# Shaping a minibinder against the antitoxin ChpS

The site on ChpS, an antitoxin from Pseudomonas, posed a mixed chemical problem. Its strands presented backbone groups able to form hydrogen bonds, along with leucine and valine side chains, while charged residues lay close by. A partner had to cover the nonpolar surface without leaving polar groups buried and unpaired.

Target sequence: MTLKIPCGNISQALAELLPGESLLIPCNGKTIQVTQSSITSMLKKRNLIMAEFSQRKTLLVRDEHSLPDPLILVSRHSVREEPSAV

Starting binder, 93 residues: GPLFFAKLDENGKVSVGIADPGETDEDVDYTITEDMPASKFFREIVKRFGRRALRRVRRLVRFLERLAKKLSGWERKAIKALIKFLKKVLRFA

Predicted structure:
């Protein structure tokens, strides 16, 4: 799978995230907990359906000289459209 | 530049992607594979960067071992899982 780290507006990147896609959100010196709360607030402010999204803590390792980078993996679930059989 | 990147999660799962030389920093895309076999990772690293890149992998293992001693919780577990994976990769050298 291909994961992106947004170069600009994180809130806009979350709004553009399609079902089945994932995004890596940098913590940028903040804690994982603060970053997860910020993402939740951004989703709510844009009236996005929270049940469609998941957040997972990750570390990104790039090379032998850089500290691992804490990132939040935000995934938007694929649409599950079931026929209304009731 | 980077040799590879690994996404480590709180369950100890390691997903890896091998960098392309000359990647830019603007909209960076990390193509990663879940459950990549250590043998495939070894072959791809050697194919793209040559066998001398294994020295960088060895240095990374030493770096991560020192780092893990300073970590706790899920971060320590995740880094230890990566160390285990990279040591498997190095057994093909």
């Amino acid at each position: 799978m291909t994961l992106k780290i947004p170069c600009g507006n994180i809130s806009q990147a979350l709004a553009e995230l399609l079902p089945g896609e994932s995004l890596l959100i940098p913590c940028n010196g903040k804690t994982i907990q603060v970053t997860q709360s910020s993402i939740t607030s951004m989703l709510k402010k844009r009236n996005l359906i929270m049940a469609e999204f998941s957040q997972r803590k990750t570390l990104l390792v790039r090379d032998e000289h850089s500290l691992p980078d804490p990132l939040i993996l935000v995934s938007r679930h694929s649409v599950r459209e079931e026929p209304s059989a009731v | 530049g980077p040799l590879f990147f690994a996404k480590l999660d709180e369950n100890g799962k390691v997903s890896v992607g091998i960098a392309d030389p000359g990647e830019t920093d603007e909209d960076v895309d990390y193509t990663i594979t879940e459950d990549m076999p250590a043998s495939k990772f070894f072959r791809e690293i050697v194919k793209r960067f040559g066998r001398r890149a294994l020295r960088r992998v060895r240095r990374l293992v030493r770096f991560l071992e020192r780092l893990a001693k300073k970590l706790s919780g899920w971060e320590r577990k995740a880094i230890k899982a990566l160390i285990k994976f990279l040591k498997k990769v190095l057994r093909f050298a």

All structures and outcomes described here came from computation, and none from binding measurements. Each mutant was made from the current lead, the best design up to that point, and compared with it. Residues belong to the binder unless marked as the target's.

## The strand edges and their surroundings

The first mutant combined Leu8 to Val in strand 1 with Ile32 to Pro in strand 3, and the predicted effect was neutral. Leu8 had formed a backbone hydrogen bond with target Leu59, whereas Val8 paired with target Lys57 in a shifted pose. Proline, which has no amide hydrogen to donate, kept neither Ile32's bond to target Met1 nor its contact with target Leu3. New contacts, including a backbone bond from Phe4 to target Val61, may have compensated. The starting design remained the current lead.

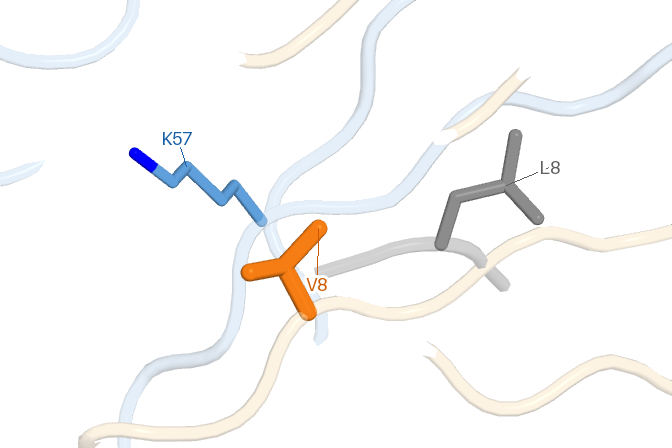
Leu8 to Val near target Lys57, with the old binder overlaid on the new pose, the old side chain gray, the new one orange and target residues blue. Only one of the repeated predictions is pictured each time, with dashes for its possible hydrogen bonds; a bond that most other predictions lack is treated as absent in the text.

Asp27 to Tyr, Thr31 to Ile and Leu82 to Asp together were expected to hurt greatly. Asp27 in a loop and Thr31 in strand 3 had only grazed the target, while Leu82 in helix 3 had rested against target Val61. A carboxylate beside that valine was a plausible cost, but the mutant could not be placed reliably, so its contacts were unknown.

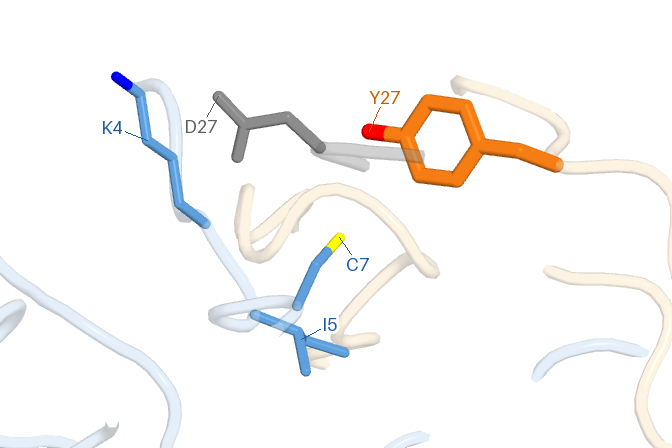
Asp27 to Tyr, overlaid on the earlier pose beside target Lys4, Ile5 and Cys7.

Changing Phe5 to Tyr and Asp29 to Glu left predicted binding about the same. In strand 1, the ring moved from target Leu60 to target Leu24 and Thr58, and Ala6 switched its backbone partner from target Val61 to Leu59. Loop residue 29 lost touch with target Thr2 and Lys4. The strand seemed able to pair in another register, or alignment, at little cost.

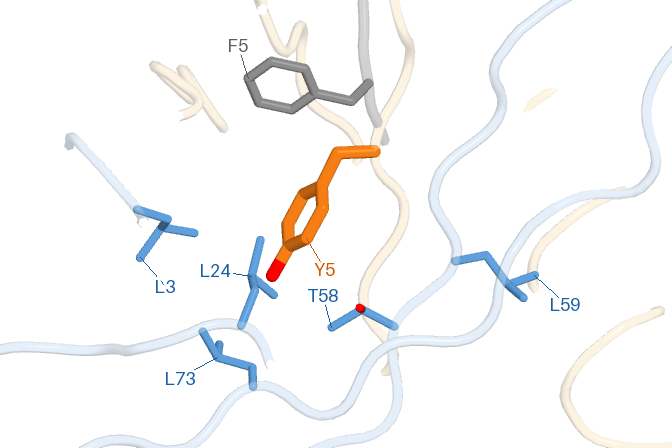
Phe5 to Tyr in overlaid binders, near target Leu3, Leu24, Thr58, Leu59 and Leu73.

With Phe5 to Ala alone, the mutant was predicted to bind more weakly. The phenyl ring had lain against target Leu60, which the methyl group scarcely reached. Contacts from Lys7 to target Leu73 and from Tyr30 to target Ile5 also disappeared, suggesting that a large side chain here supported the surrounding packing.

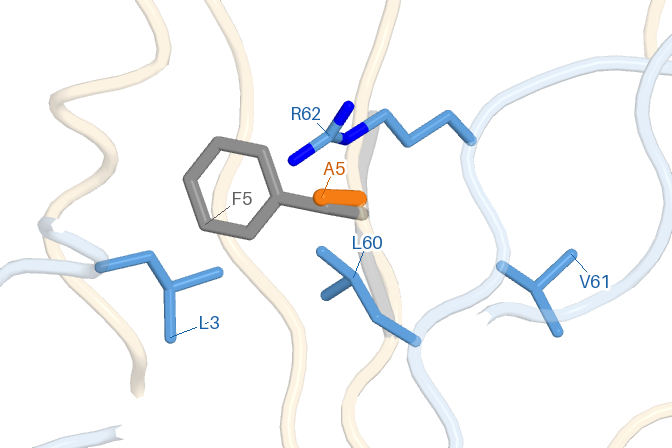
Phe5 to Ala beside target Leu3, Leu60, Val61 and Arg62.

Leu8 to Phe, paired with Ile32 to Val, had a positive predicted effect. Position 8 left target Leu59 and settled against target Leu3, Leu24 and Thr58. Position 32 moved its backbone bond from target Met1 to Leu3 and met target Ile5 and Leu24. Fuller coverage of this largely nonpolar patch may have outweighed the loss of Ala6's bond to target Val61, although neither substitution was tested alone. This mutant became the current lead.

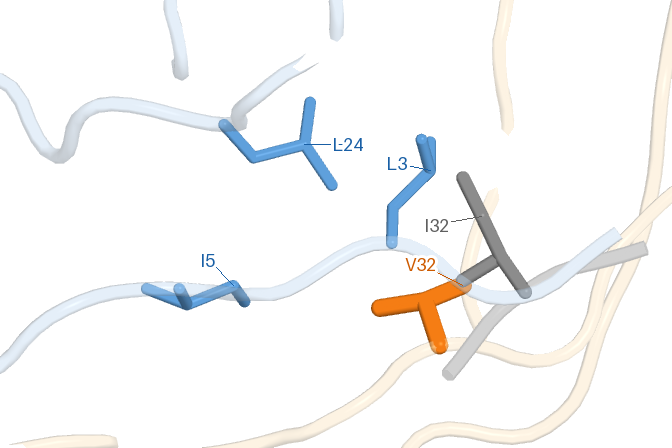
Ile32 to Val in overlaid binders, near target Leu3, Ile5 and Leu24.

## The central strand of the target

The combination of Phe8 to Met, Glu34 to Met and Trp74 to Leu was predicted to bind far more weakly. Met8 made a backbone bond with target Lys57 but lacked the ring's packing, and loop residue 34 lost its bond to target Met1. In helix 3, Trp74 had spanned target Ile32, Lys57, Thr58 and Leu59, of which leucine reached only Lys57. Removing two broad aromatic surfaces probably contributed.

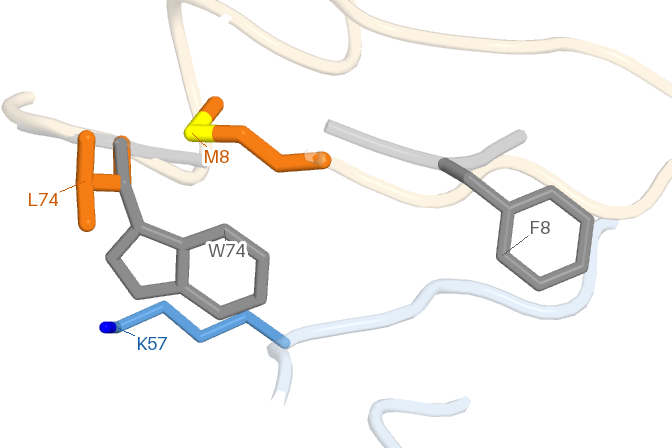
Phe8 to Met and Trp74 to Leu in overlaid binders, near target Lys57.

Lys7 to Val, Ser15 to Tyr and Asp25 to Pro were jointly expected to help. Lys7 had made a backbone bond with target Leu59; in a shifted pose, the strand-favoring Val7 nestled against target Leu24, Thr58 and Leu60. Two previously idle positions joined in, with Tyr15 in strand 2 meeting target Leu3 and Pro25 in a loop meeting target Leu60 and Arg62. Ala6 and Phe8 gained backbone bonds to target Val61 and Leu59, respectively, though Val32 lost its own. The added nonpolar contact offered a likely explanation, and all three substitutions were carried forward.

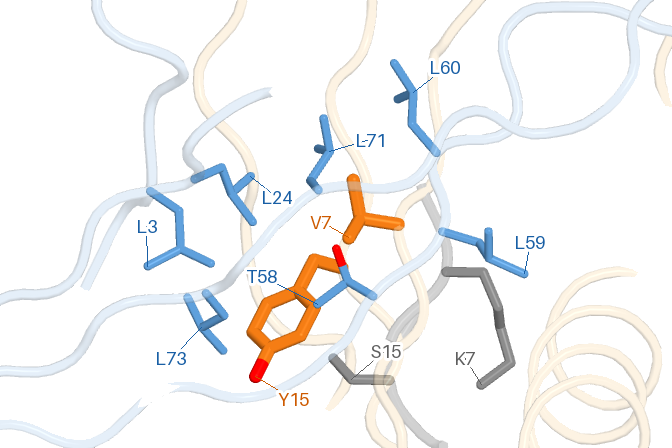
Lys7 to Val and Ser15 to Tyr among target residues including Leu3, Leu24, Thr58 and Leu60.

## The loops and the charged rim

For Asp9 to His, Pro25 to Tyr and Arg59 to Lys, the predicted effect was strongly negative. Position 9 in strand 1 still touched target Thr58, but Tyr25 left the proline's partners to hydrogen-bond with target Asp63. In helix 2, Lys59 stayed against target Glu64 without the arginine's salt bridge. Either the rearranged loop or the lost charge pair could have mattered.

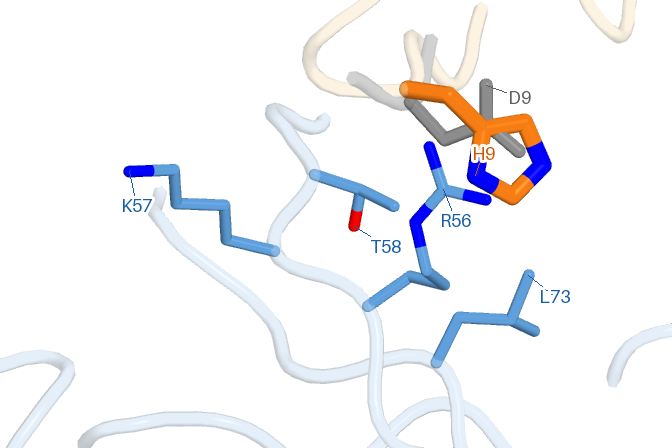
Asp9 to His beside target Arg56, Lys57, Thr58 and Leu73.

A mutant carrying Asp9 to Leu, Pro25 to Glu and Asp27 to Asn was predicted to bind much more weakly. Leu9 only brushed target Thr58, and Asn27 lost a marginal contact with target Lys4. Glu25 formed a salt bridge with target Arg62, but neither it nor Val7 now covered target Leu60. The new charge pair apparently could not repay the lost packing.

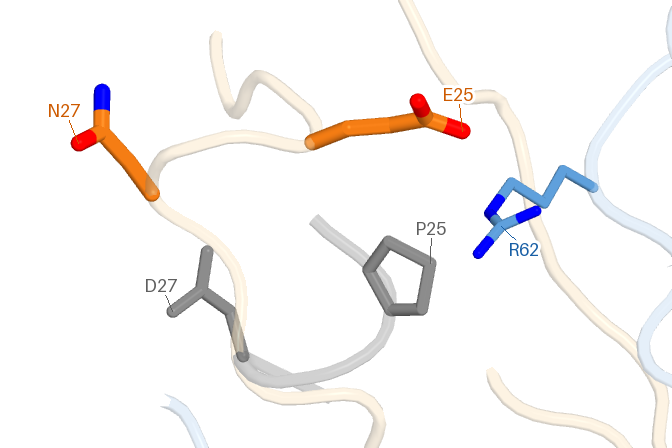
Pro25 to Glu and Asp27 to Asn in overlaid binders, near target Arg62.

The loop substitutions Thr24 to Glu, Asp27 to Glu and Asp29 to Glu were expected to hurt. Neither Glu24 nor Glu27 found a lasting partner. Position 29 exchanged its salt bridge with target Lys4 for a hydrogen bond to target Thr2, and Glu10 lost its bridge to target Lys57. Extra negative charge thus came with fewer charge pairs, a possible reason for the decline.

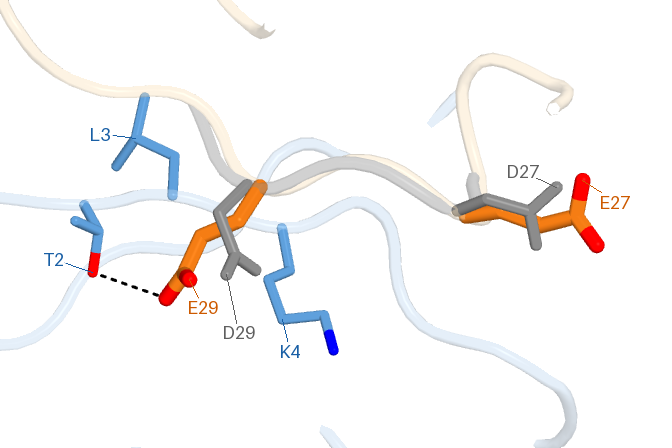
Asp29 to Glu and Asp27 to Glu near target Thr2, Leu3 and Lys4.

On its own, Trp74 to Glu had a negative predicted effect. The indole had covered target Lys57, Thr58 and Leu59, and glutamate held none of them. Glu75 gained a salt bridge with target Lys57, while Glu10 lost contacts in the same area. Despite its positive charge, this patch seemed better suited to a broad ring, which can lie along the hydrocarbon part of a lysine.

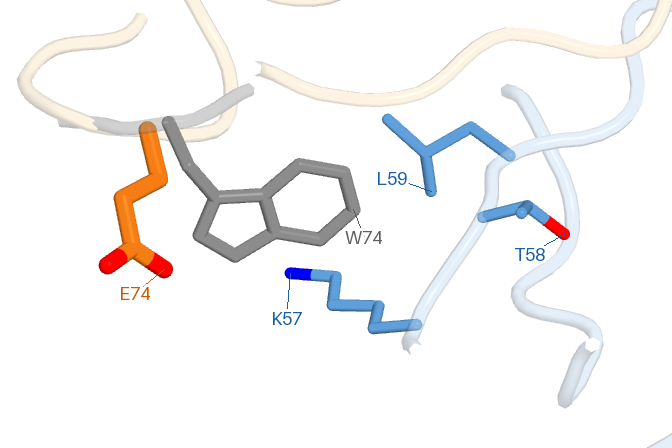
Trp74 to Glu beside target Lys57, Thr58 and Leu59.

The single substitution Asp29 to Leu was expected to hurt severely. Aspartate had touched target Thr2 and paired with the charge of target Lys4, whereas leucine merely skimmed target Leu3 and Lys4. Neighboring Tyr30 also came away from target Leu3 and Leu24. Since glutamate had been tolerated here in one earlier mutant, the cost may have reflected lost polarity and disturbed packing nearby.

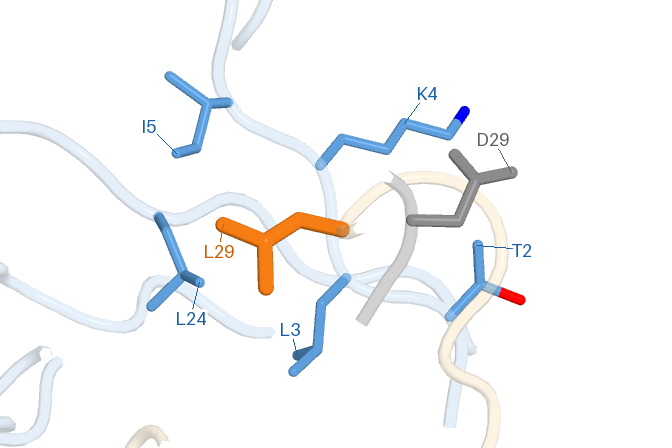
Asp29 to Leu near target Thr2, Leu3, Lys4, Ile5 and Leu24.

## Around target Leu59 and Val61

With Phe8 to Val, the binder was predicted to bind more tightly. Valine kept the backbone bond to target Leu59 while giving up the ring's contacts with target Leu59 and Val61. Meanwhile, Ile79 reached target Leu59, Trp74 reached target Ile32, and the binder's Leu60 met target Asp63. A smaller side chain may have let the helices settle closer. The benefit probably depended on context, since Val8 had earlier belonged to a neutral pair and Phe8 to a favorable one. This mutant became the current lead.

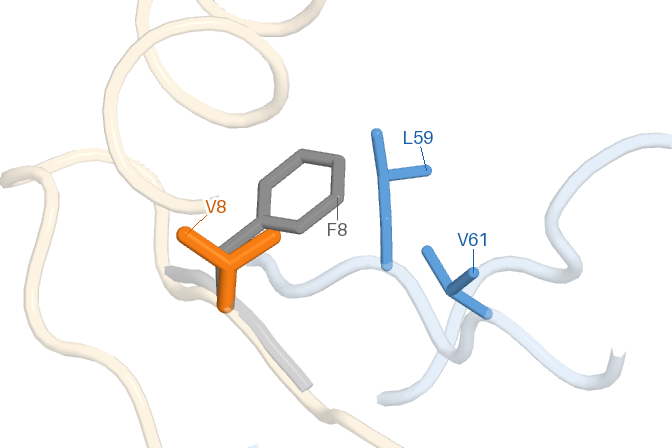
Phe8 to Val beside target Leu59 and Val61.

Ala6 to Ser, Val14 to Ile and Arg43 to Lys made no appreciable difference to predicted binding. Ser6 preserved the backbone bond with target Val61, and positions 14 in strand 2 and 43 in helix 1 had no stable target contact before or after. Tyr30 lost touch with target Leu60 at no evident cost. These conservative substitutions were not kept.

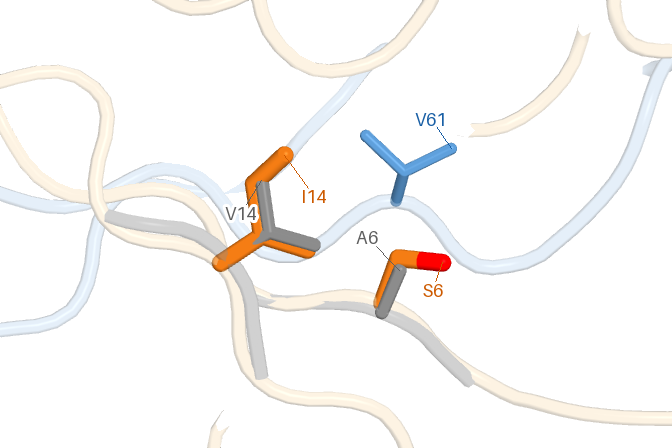
Ala6 to Ser and Val14 to Ile, shown with target Val61.

In the helices, Leu67 to Arg, Glu75 to Asp and Leu82 to Lys had a large negative predicted effect. Position 67 left target Pro68 to bond with the backbone of target His65, while position 75 moved from target Leu59 to Pro68. Lys82 stayed against target Val61 and bonded to its backbone. The new hydrogen bonds probably failed to offset the cost of putting charges where leucines had met nonpolar surface.

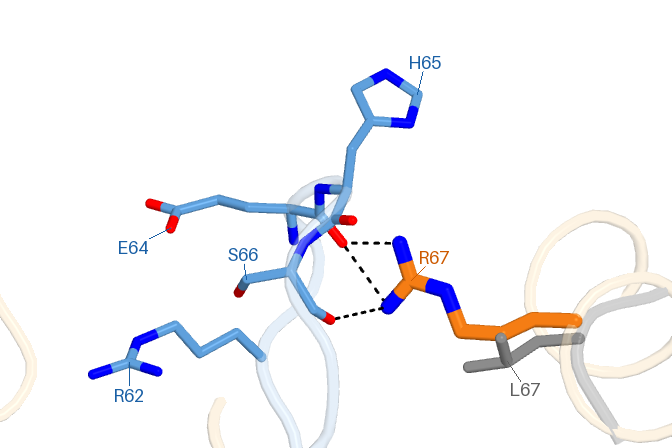
Leu67 to Arg in overlaid binders, near target Arg62, Glu64, His65 and Ser66.

Introducing Ala6 to Trp with Pro25 to Tyr was expected to hurt substantially. Trp6 retained the backbone bond to target Val61. Tyr25 kept the proline's contact with target Leu60, reached target Ile5 and hydrogen-bonded to target Arg62, but Tyr30, Glu26 and Phe5 lost those respective partners. The contacts did not clearly explain so large a drop; crowding or a loop freed from proline's constraint were possibilities.

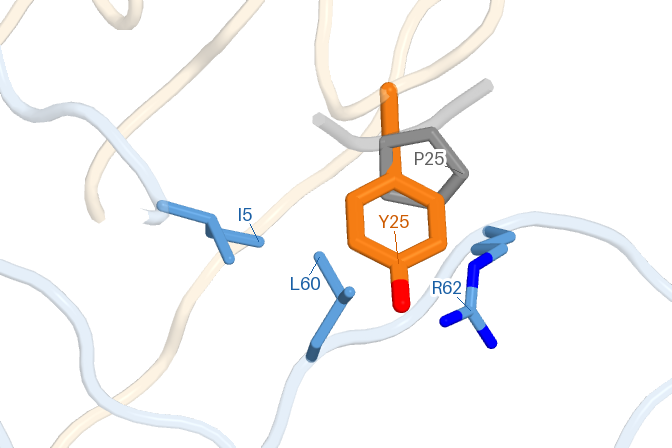
Pro25 to Tyr beside target Ile5, Leu60 and Arg62.

For Glu75 to Tyr in helix 3, the predicted effect was negligible. Both side chains leaned on target Leu59, suggesting that this contact did not require a charge. Elsewhere, Val32 gained a backbone bond to target Met1 and Leu64 parted from target Val61. The current lead kept its glutamate.

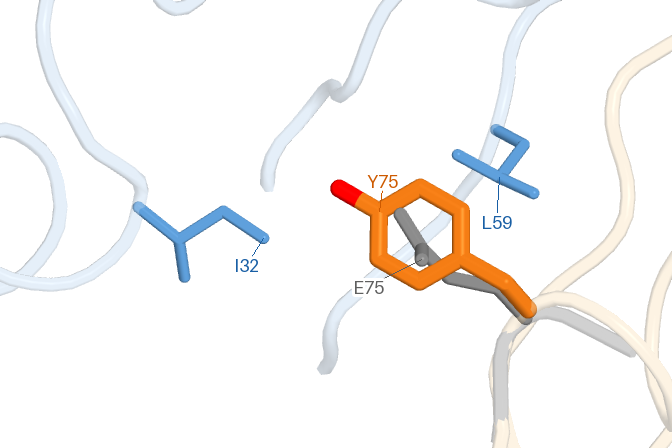
Glu75 to Tyr near target Ile32 and Leu59.

## The target's amino terminus

Asp29 to Glu with Val32 to Ser left predicted binding essentially unchanged. Glu29 still touched target Lys4, though without the salt bridge or the contact with target Thr2, so that bridge appeared dispensable here. Val32 had hardly reached target Met1 in this pose, leaving serine little to lose. Neither substitution was retained.

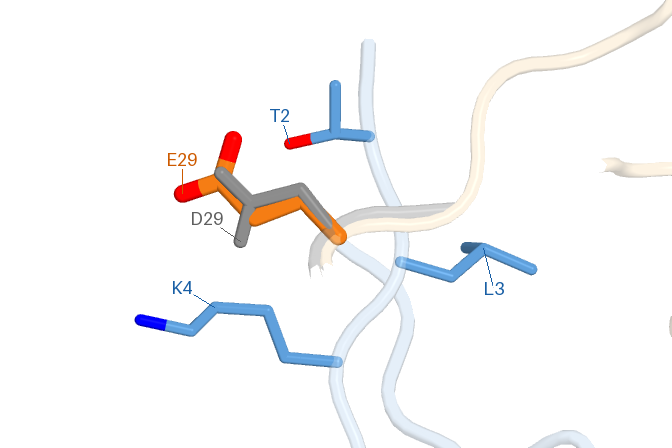
Asp29 to Glu beside target Thr2, Leu3 and Lys4.

## The whole interface

The best design carried Lys7 to Val, Leu8 to Val, Ser15 to Tyr, Asp25 to Pro and Ile32 to Val, and was predicted to bind far more tightly than the starting binder, with a confidently modelled interface.

Final sequence: GPLFFAVVDENGKVYVGIADPGETPEDVDYTVTEDMPASKFFREIVKRFGRRALRRVRRLVRFLERLAKKLSGWERKAIKALIKFLKKVLRFA

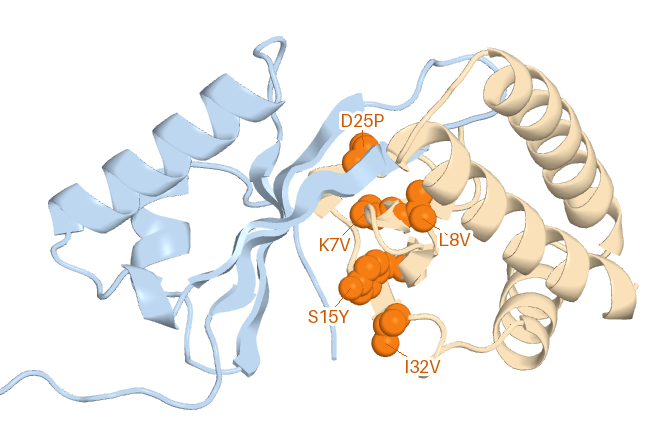
The final complex, with the target pale blue, the binder pale orange and side chains that differ from the start as orange spheres.

The predictions favored a strand paired through the backbones of positions 6, 8 and 10 with target Val61, Leu59 and Lys57, with an aromatic ring at 5, a small residue at 6 and, in the final setting, a compact valine at 8. Val7, Tyr15 and Pro25 were favored as a group, joining Tyr30 over the patch formed by target Leu3, Leu24 and Leu60.

Around that core, the models preferred a broad ring at 74 and an acidic residue at 29 near target Lys4, and they retained Arg59 opposite target Glu64 and leucines at 67 and 82. The clearest things to avoid, each tested alone, were alanine at 5, leucine at 29 and glutamate at 74. Combined substitutions also argued, less directly, against replacing Pro25 or putting charges at 67 and 82, even when a new hydrogen bond or salt bridge formed.